The target is a viral histone-like protein.

Target sequence: MNKSELVTAMAAHSELTKKDTQAALSSLIKLITKRLSEGDQVQLNGMGTFTLSYHPAKPGRNPRTGEEIMIEGQNKVLFKPAKALKDALADK

Starting binder sequence: MSKRKRLILAALDSLEEVADLATEELENGEEEDEHLERNVEAAIRILESMVADLLEAAKREEENQ

Backbone model:
Amino acid sequence: MNKSELVTAMAAHSELTKKDTQAALSSLIKLITKRLSEGDQVQLNGMGTFTLSYHPAKPGRNPRTGEEIMIEGQNKVLFKPAKALKDALADK
Amino acid sequence: MSKRKRLILAALDSLEEVADLATEELENGEEEDEHLERNVEAAIRILESMVADLLEAAKREEENQ
Repeated sequence: MNKSELVTAMAAHSELTKKDTQAALSSLIKLITKRLSEGDQVQLNGMGTFTLSYHPAKPGRNPRTGEEIMIEGQNKVLFKPAKALKDALADK
Repeated sequence: MSKRKRLILAALDSLEEVADLATEELENGEEEDEHLERNVEAAIRILESMVADLLEAAKREEENQ
């Protein structure tokens, strides 16, 4: 799913236009980024928690050339689903 | 994959896309948003409603089978 598809899906679940939905989504993204940068987590009740995770630099290999490369370290935002969502995915 | 499972995965995929967009925002730096508080509240309500609808649809699929 990409940003455009996400905006379309969110607009379908609201009475807002796609324009207003995109503005709302953009503001949420900025809040998440700001709070995580300040050392906080962002929890959405019943859905899960956004957290910041650092992935350190590591050696790797370019699959196209076979050359050894350094994969740069980076910060990533991860979504950790709540138990209710994870349990709904369980297949027994 | 069952239809129930696809609906639940769609909900998760939506929330993971928000995380991916936030990762991209980390790289672009922070910009000021004059309407942040009201817009954030609206976005949260929409996401909660969308996820709730997907989970409810998945539950109805289970009951109808």

Nothing here is measured in a lab: every structure and every outcome is a computed prediction.

## Step 1: V18 and L47

Problem: Would I regret ordering the binder with V18→G + L47→E?

Solution: Probably; predicted binding gets far worse. In the starting design, V18 rests against target F50 and L47 against target M10. The variant cannot be placed on the target with confidence, so its contacts are unknown. Glycine removes a side chain and tends to loosen helices, while glutamate brings charge to a greasy patch, and either could be responsible. The starting design remains the parent.

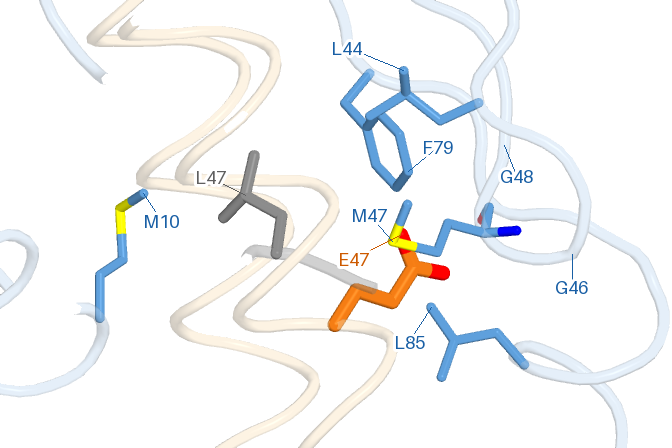
L47→E laid onto the parent's pose near target M10, L44, M47 and F79, with the old side chain gray, the new one orange and target residues blue. Throughout, dashed lines are the polar contacts of just the one model drawn; the description keeps to bonds found in a majority of the models.

## Step 2: S14 and E48

Problem: Could you say whether S14→M + E48→S is favourable for binding?

Solution: Yes, it is predicted to be favourable. Methionine keeps serine's contact with target M1 and also reaches target L6, plausibly burying more hydrophobic surface. S48 still meets target M47, now without a charge, and binder S49 gains a hydrogen bond to target H13. The credit cannot be divided, and both swaps enter the parent.

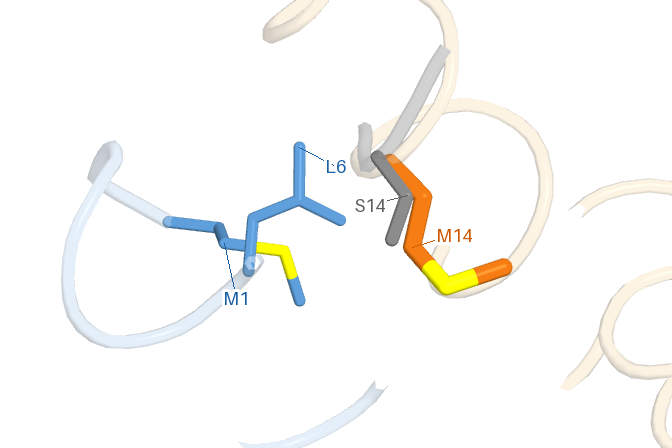
S14→M beside target M1 and L6.

## Step 3: A10, V40 and A42

Problem: Will A10→Y + V40→A + A42→I let the binder engage the target more strongly?

Solution: Yes, more strongly, as modelled. Y10 reaches target M1 where alanine has no steady partner, and I42 turns a glancing touch on target A24 into real packing. A40 keeps valine's neighbours, target S27, L28 and L31. The added contacts or an easier fit at position 40 could explain the gain. All three swaps carry forward.

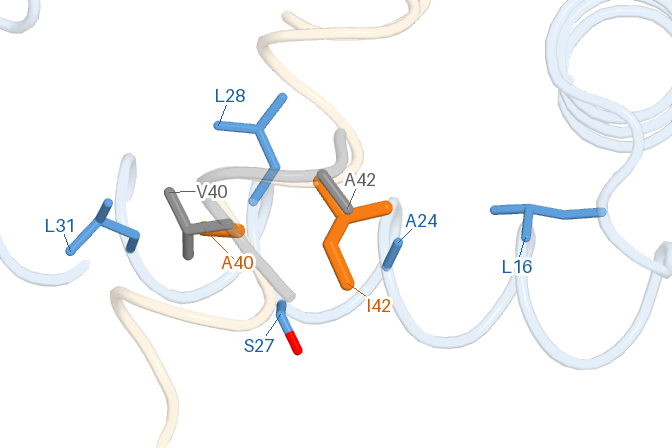
V40→A + A42→I with target A24, S27, L28 and L31.

## Step 4: M14, S48 and E62

Problem: Is M14→L + S48→G + E62→D affinity-enhancing, affinity-reducing or neutral?

Solution: Neutral, by prediction. Leucine covers target M1 and L6 as methionine does, suggesting that either hydrophobic side chain serves. G48 only grazes target M47, and the shorter D62 loses a salt bridge to target K92, with no evident net cost. The parent stays.

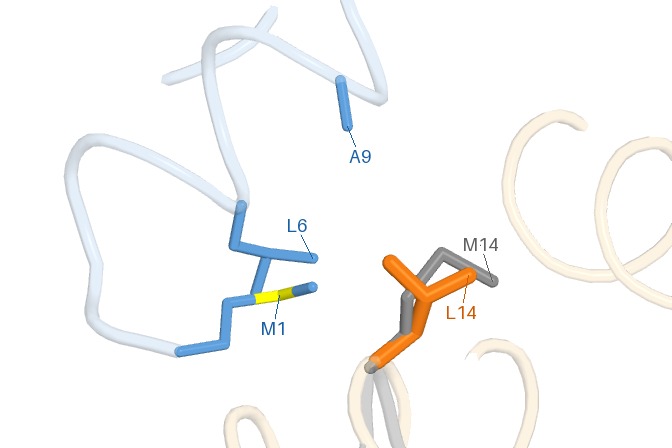
M14→L near target M1, L6 and A9.

## Step 5: E32

Problem: Is E32→D something I'd regret ordering?

Solution: Not really; computed binding is about the same. This binder loop residue trades a faint contact with target K30 for a salt bridge with target K34. Water competes for exposed charges, which may be why the new pair adds so little. The swap is left out.

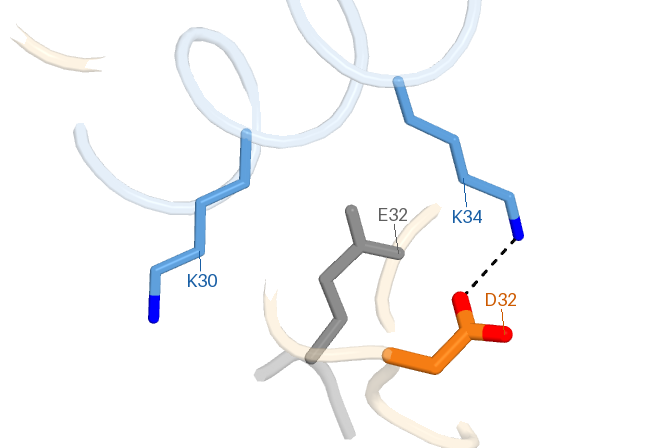
E32→D with target K30 and K34.

## Step 6: L12 and L55

Problem: Would L12→M + L55→W be a favourable change?

Solution: No, the prediction is unfavourable. M12 adds target F79 to leucine's partners P81, L85 and L89, while W55 spreads from target L85 onto A84 and A88. Binder E62 loses its salt bridge, but step 4 tolerates that. The contacts do not explain the decline, and the parent is kept.

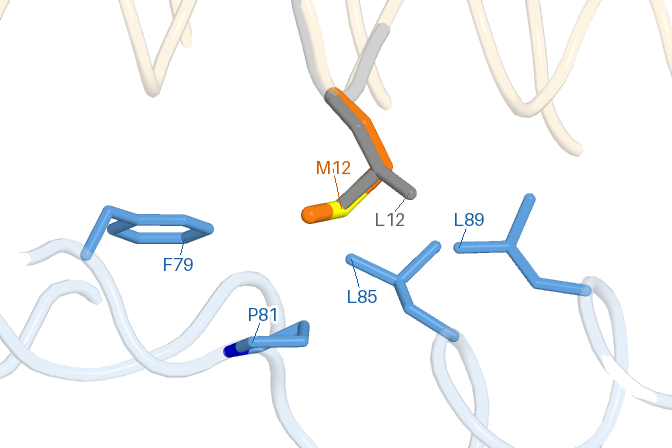
L12→M among target F79, P81, L85 and L89.

## Step 7: L15 and V18

Problem: Will L15→Y + V18→L give the binder a stronger hold?

Solution: No, a weaker hold is expected. Y15 adds target L44 and F50 to its contacts with M47 and F79, and L18 extends beyond target F50 to L6, L25 and L28. Meanwhile, binder I44 and S48 lose contact with target L44 and M47, respectively. Extra bulk on the first helix may crowd out the second. Neither swap is kept.

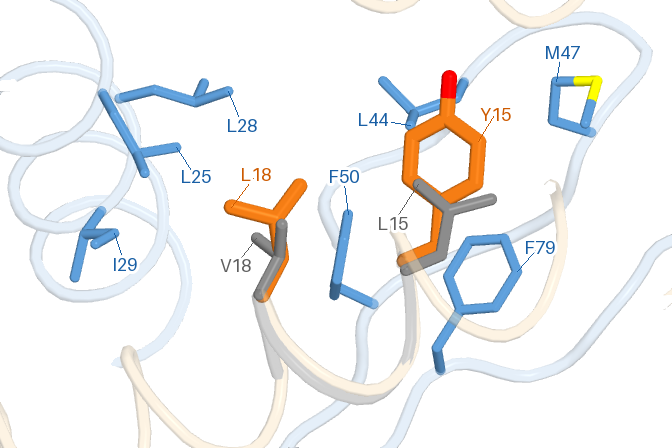
L15→Y + V18→L among target L25, L28, L44, M47, F50 and F79.

## Step 8: L9 and D53

Problem: Does L9→M + D53→S enhance affinity, reduce it or leave it alone?

Solution: It leaves predicted affinity about the same. Methionine takes over leucine's hydrophobic contact with target L89, and position 53 only brushes target H13 with either side chain. Little changes at the interface, and the parent stands.

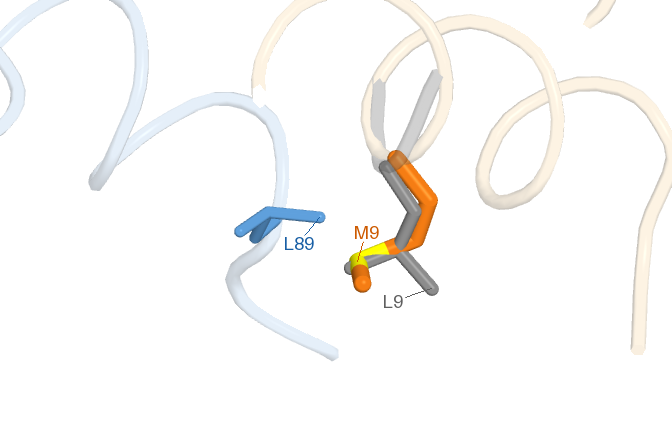
L9→M against target L89.

## Step 9: E25 and S49

Problem: Would I regret ordering E25→A + S49→Y?

Solution: Not really; modelled binding holds steady. A25 retains only a trace of glutamate's packing against target I29 and T33. Y49 gives up serine's hydrogen bond to target H13, but binder D53 forms one instead, perhaps compensating. The parent is unchanged.

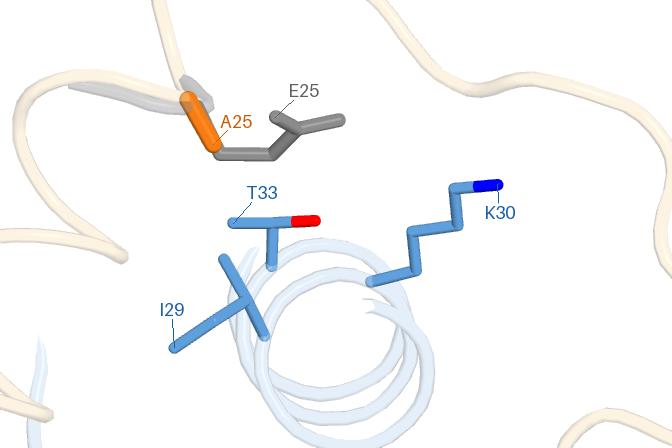
E25→A near target I29, K30 and T33.

## Step 10: E25

Problem: Could you say whether E25→T favours binding?

Solution: It is predicted to be neither favourable nor harmful. Threonine lies against target I29 and T33 just as glutamate does. Together with step 9, this suggests that the position needs neither a long side chain nor a negative charge. The parent keeps E25.

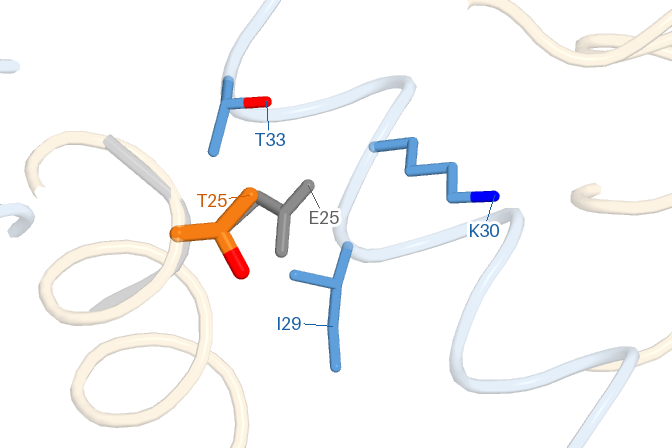
E25→T beside target I29, K30 and T33.

## Step 11: A40 and L55

Problem: Will A40→L + L55→V make the binder engage more strongly?

Solution: No, less strongly, according to the prediction. L40 keeps target L28 and L31 but loses S27, and binder L36 and I44 also shed contacts with that target helix. Leucine may be wedging apart surfaces that alanine lets approach. However, the shorter V55 hardly reaches target L85, so either swap could be at fault. Both are dropped.

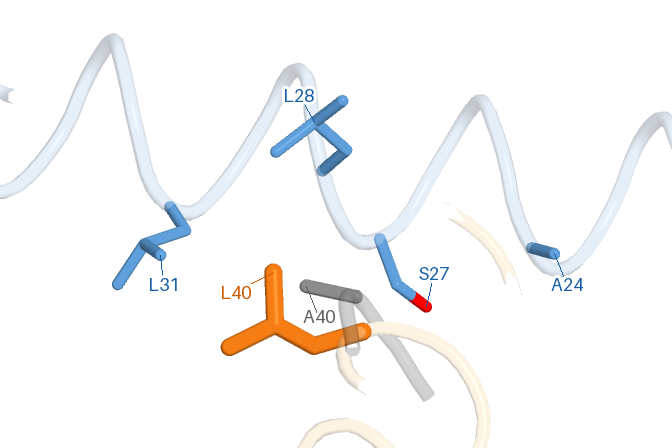
A40→L facing target A24, S27, L28 and L31.

## Step 12: A22

Problem: How would you classify A22→M: affinity-enhancing, affinity-reducing or neutral?

Solution: Neutral, as computed. Alanine touches target V77, while methionine also reaches I29, I32 and F50. Elsewhere, binder L12 loses target L89 and binder S48 loses target M47, so gains and losses may cancel. There seems to be room for a flexible side chain, but the parent keeps alanine.

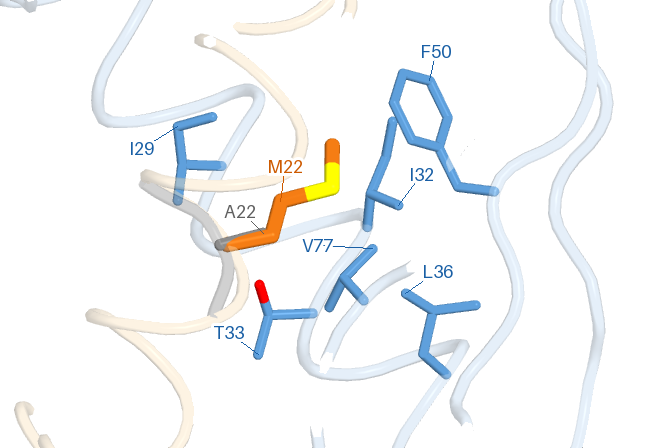
A22→M among target I29, I32, F50 and V77.

## Step 13: K5, A43 and M50

Problem: Is K5→Q + A43→D + M50→H an order I'd regret?

Solution: Probably; expected binding is far worse. D43 puts a carboxylate where alanine nestles against target A24 and L28, and burying that charge is a likely cost. H50 hydrogen-bonds to target H13 but loses methionine's packing with A9 and M10. Q5 gains hydrogen bonds to the backbone of target A88, L89 and D91, while binder R4 loses its bond to target A88. No swap is tested alone, and none carries forward.

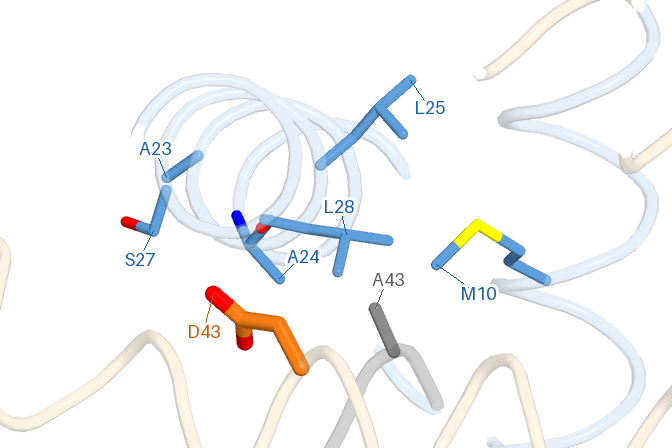
A43→D near target M10, A24, S27 and L28.

## Step 14: I8, E25 and I46

Problem: Is I8→N + E25→R + I46→T favourable for binding?

Solution: No, it is modelled as unfavourable. N8 stays against target A88 and L89, and T46 against target M10 and S14, but each replaces a hydrophobic isoleucine with something more polar. New hydrogen bonds, from N8 to the target A88 backbone and from R25 to target T33, may be too little to repay that loss. The parent stays.

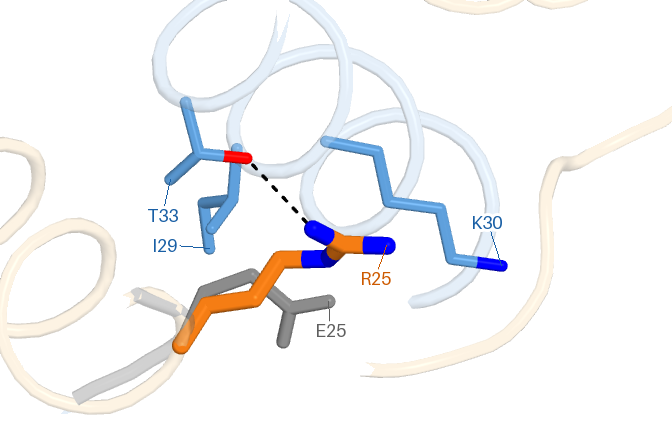
E25→R with target I29, K30 and T33.

## Step 15: A19 and A22

Problem: Will A19→R + A22→Y strengthen the binder's grip?

Solution: No, the predicted grip is weaker. R19 keeps target F50 and V77 and exchanges L78 for F79. Y22 spreads from target V77 onto target I32, T33, L36 and L52. Next door, binder T23 loses both its packing with target K76 and its hydrogen bond to the V77 backbone, suggesting that the bulkier pair pushes the helix off this strand. Both alanines remain.

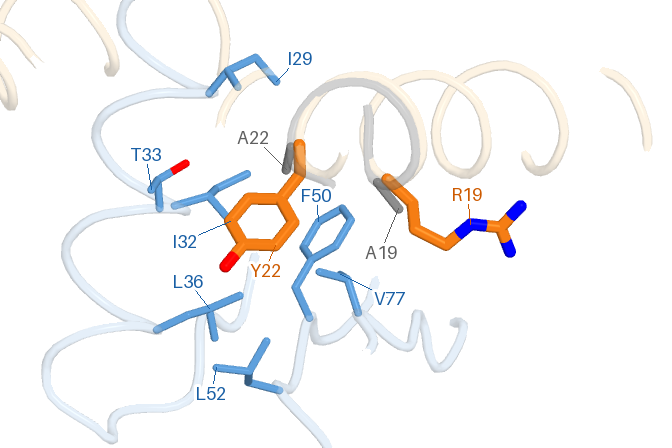
A19→R + A22→Y among target I32, T33, L36, F50, L52 and V77.

## Step 16: L36 and I44

Problem: Does L36→I + I44→T count as affinity-enhancing, affinity-reducing or neutral?

Solution: The prediction is neutral. Binder I36 preserves leucine's contacts with target S27, K30 and L31. T44 only skims target L28, L44 and M47, where isoleucine sits firmly against the first two, so some of that packing appears dispensable. The parent is retained.

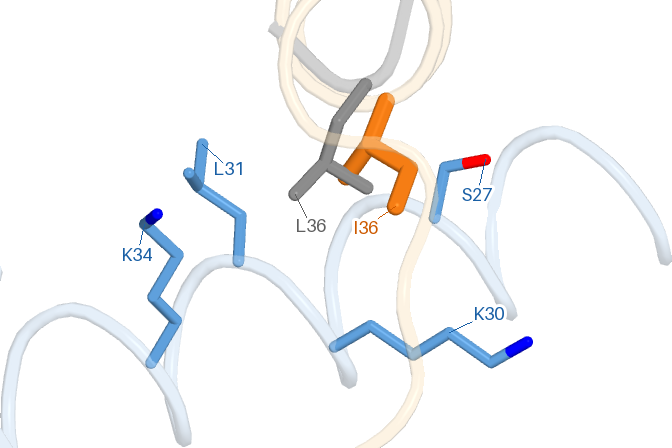
Binder L36→I beside target S27, K30 and L31.

## Step 17: I44

Problem: Would I regret ordering I44→M?

Solution: Probably; computed binding gets worse. Methionine still meets target L28 and L44, but binder L15 and S48 both lose target M47. Since threonine is tolerated in step 16, the position may prefer a compact side chain branched near the backbone, with a longer one disturbing its neighbours. I44 stays.

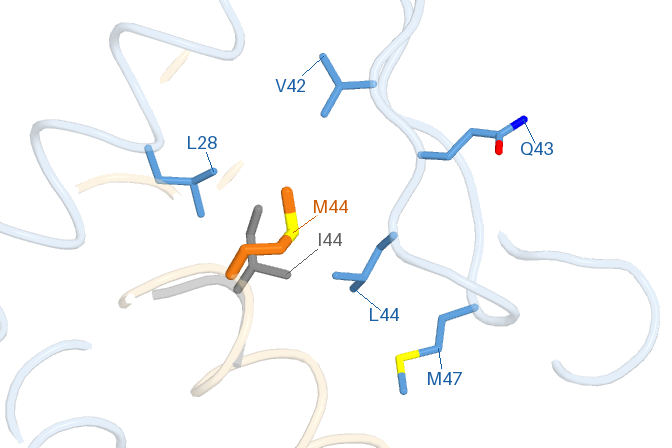
Binder I44→M near target L28, L44 and M47.

## Step 18: L12

Problem: Could you say whether L12→I is a favourable change?

Solution: Yes, predicted binding improves. Isoleucine keeps target P81 but loses leucine's contacts with L85 and L89. Nearby, binder I8 picks up target L85, and binder R4 and K5 form salt bridges with target D91. The different branching may let this end of the helix settle better. As the only swap, it earns the credit and joins the parent.

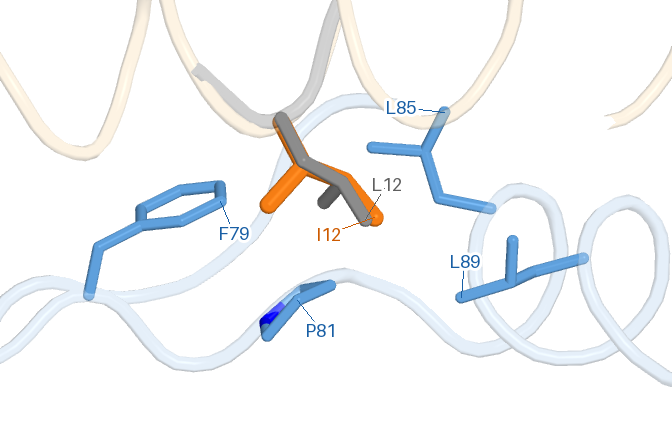
L12→I with target F79, P81, L85 and L89.

## Step 19: Y10 and T23

Problem: Will Y10→W + T23→W let the binder engage more strongly?

Solution: No, less strongly, as modelled. W10 keeps target M1 and adds A9. W23 lies along target N75, K76 and V77 but lacks threonine's hydrogen bond to the V77 backbone, and binder L26 loses target V77 too. That bond also disappears in step 15, making it a plausible cause, though neither step isolates it. The parent stands.

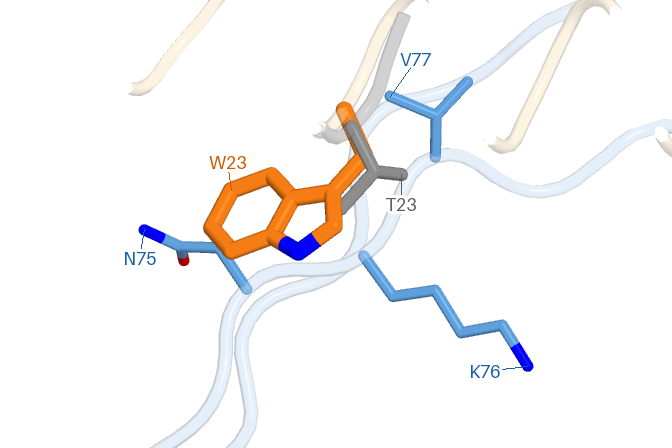
T23→W along target N75, K76 and V77.

## What this target wants

The best design carries A10→Y + L12→I + S14→M + V40→A + A42→I + E48→S, from steps 2, 3 and 18. It is predicted to bind far better than the start, with a confidently modelled interface.

Final binder sequence: MSKRKRLILYAIDMLEEVADLATEELENGEEEDEHLERNAEIAIRILSSMVADLLEAAKREEENQ

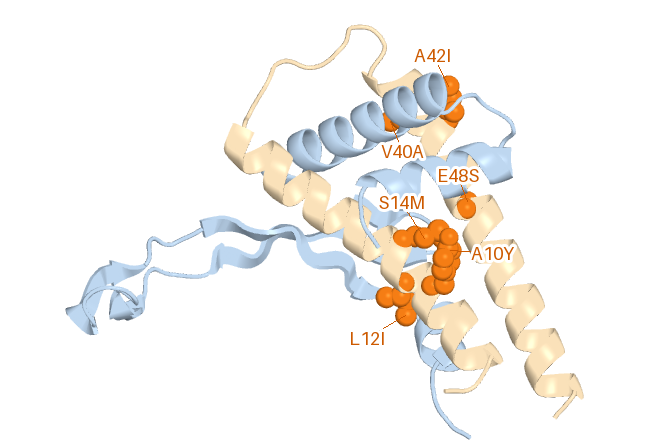
The final complex, with the target pale blue, the binder pale orange and side chains that differ from the start as orange spheres.

The predictions favour two helices presenting a closely fitted hydrophobic face. On the first, binder I8 and L9 cover target L89, I12 meets target P81, and L15 and V18 lie against target M47, F79 and F50. Medium-sized nonpolar side chains suit these sites, with the clearest evidence for isoleucine at 12. Tyrosine at 10 and methionine or leucine at 14 cover target M1. Small A19 and hydrogen-bonding T23 appear to suit the strand around target V77, while binder R4 and K5 pair with target D91.

On the second helix, the predictions favour alanines at 40 and 43 facing target L28, isoleucine at 42 against target A24, and a compact branched residue at 44. Hydrophobic I46, L47 and M50 surround target M10, a small uncharged residue at 48 sits by target M47, and L55 meets target L85. Many of these preferences are inferred from grouped swaps.

Designs fare worst when their swaps include an acid on the hydrophobic face, at 43 or 47. The predictions also argue against making I8 and I46 polar together, losing the T23 hydrogen bond, or adding bulk at 15, 18, 19 and 40. Touching more target residues does not by itself improve predicted binding.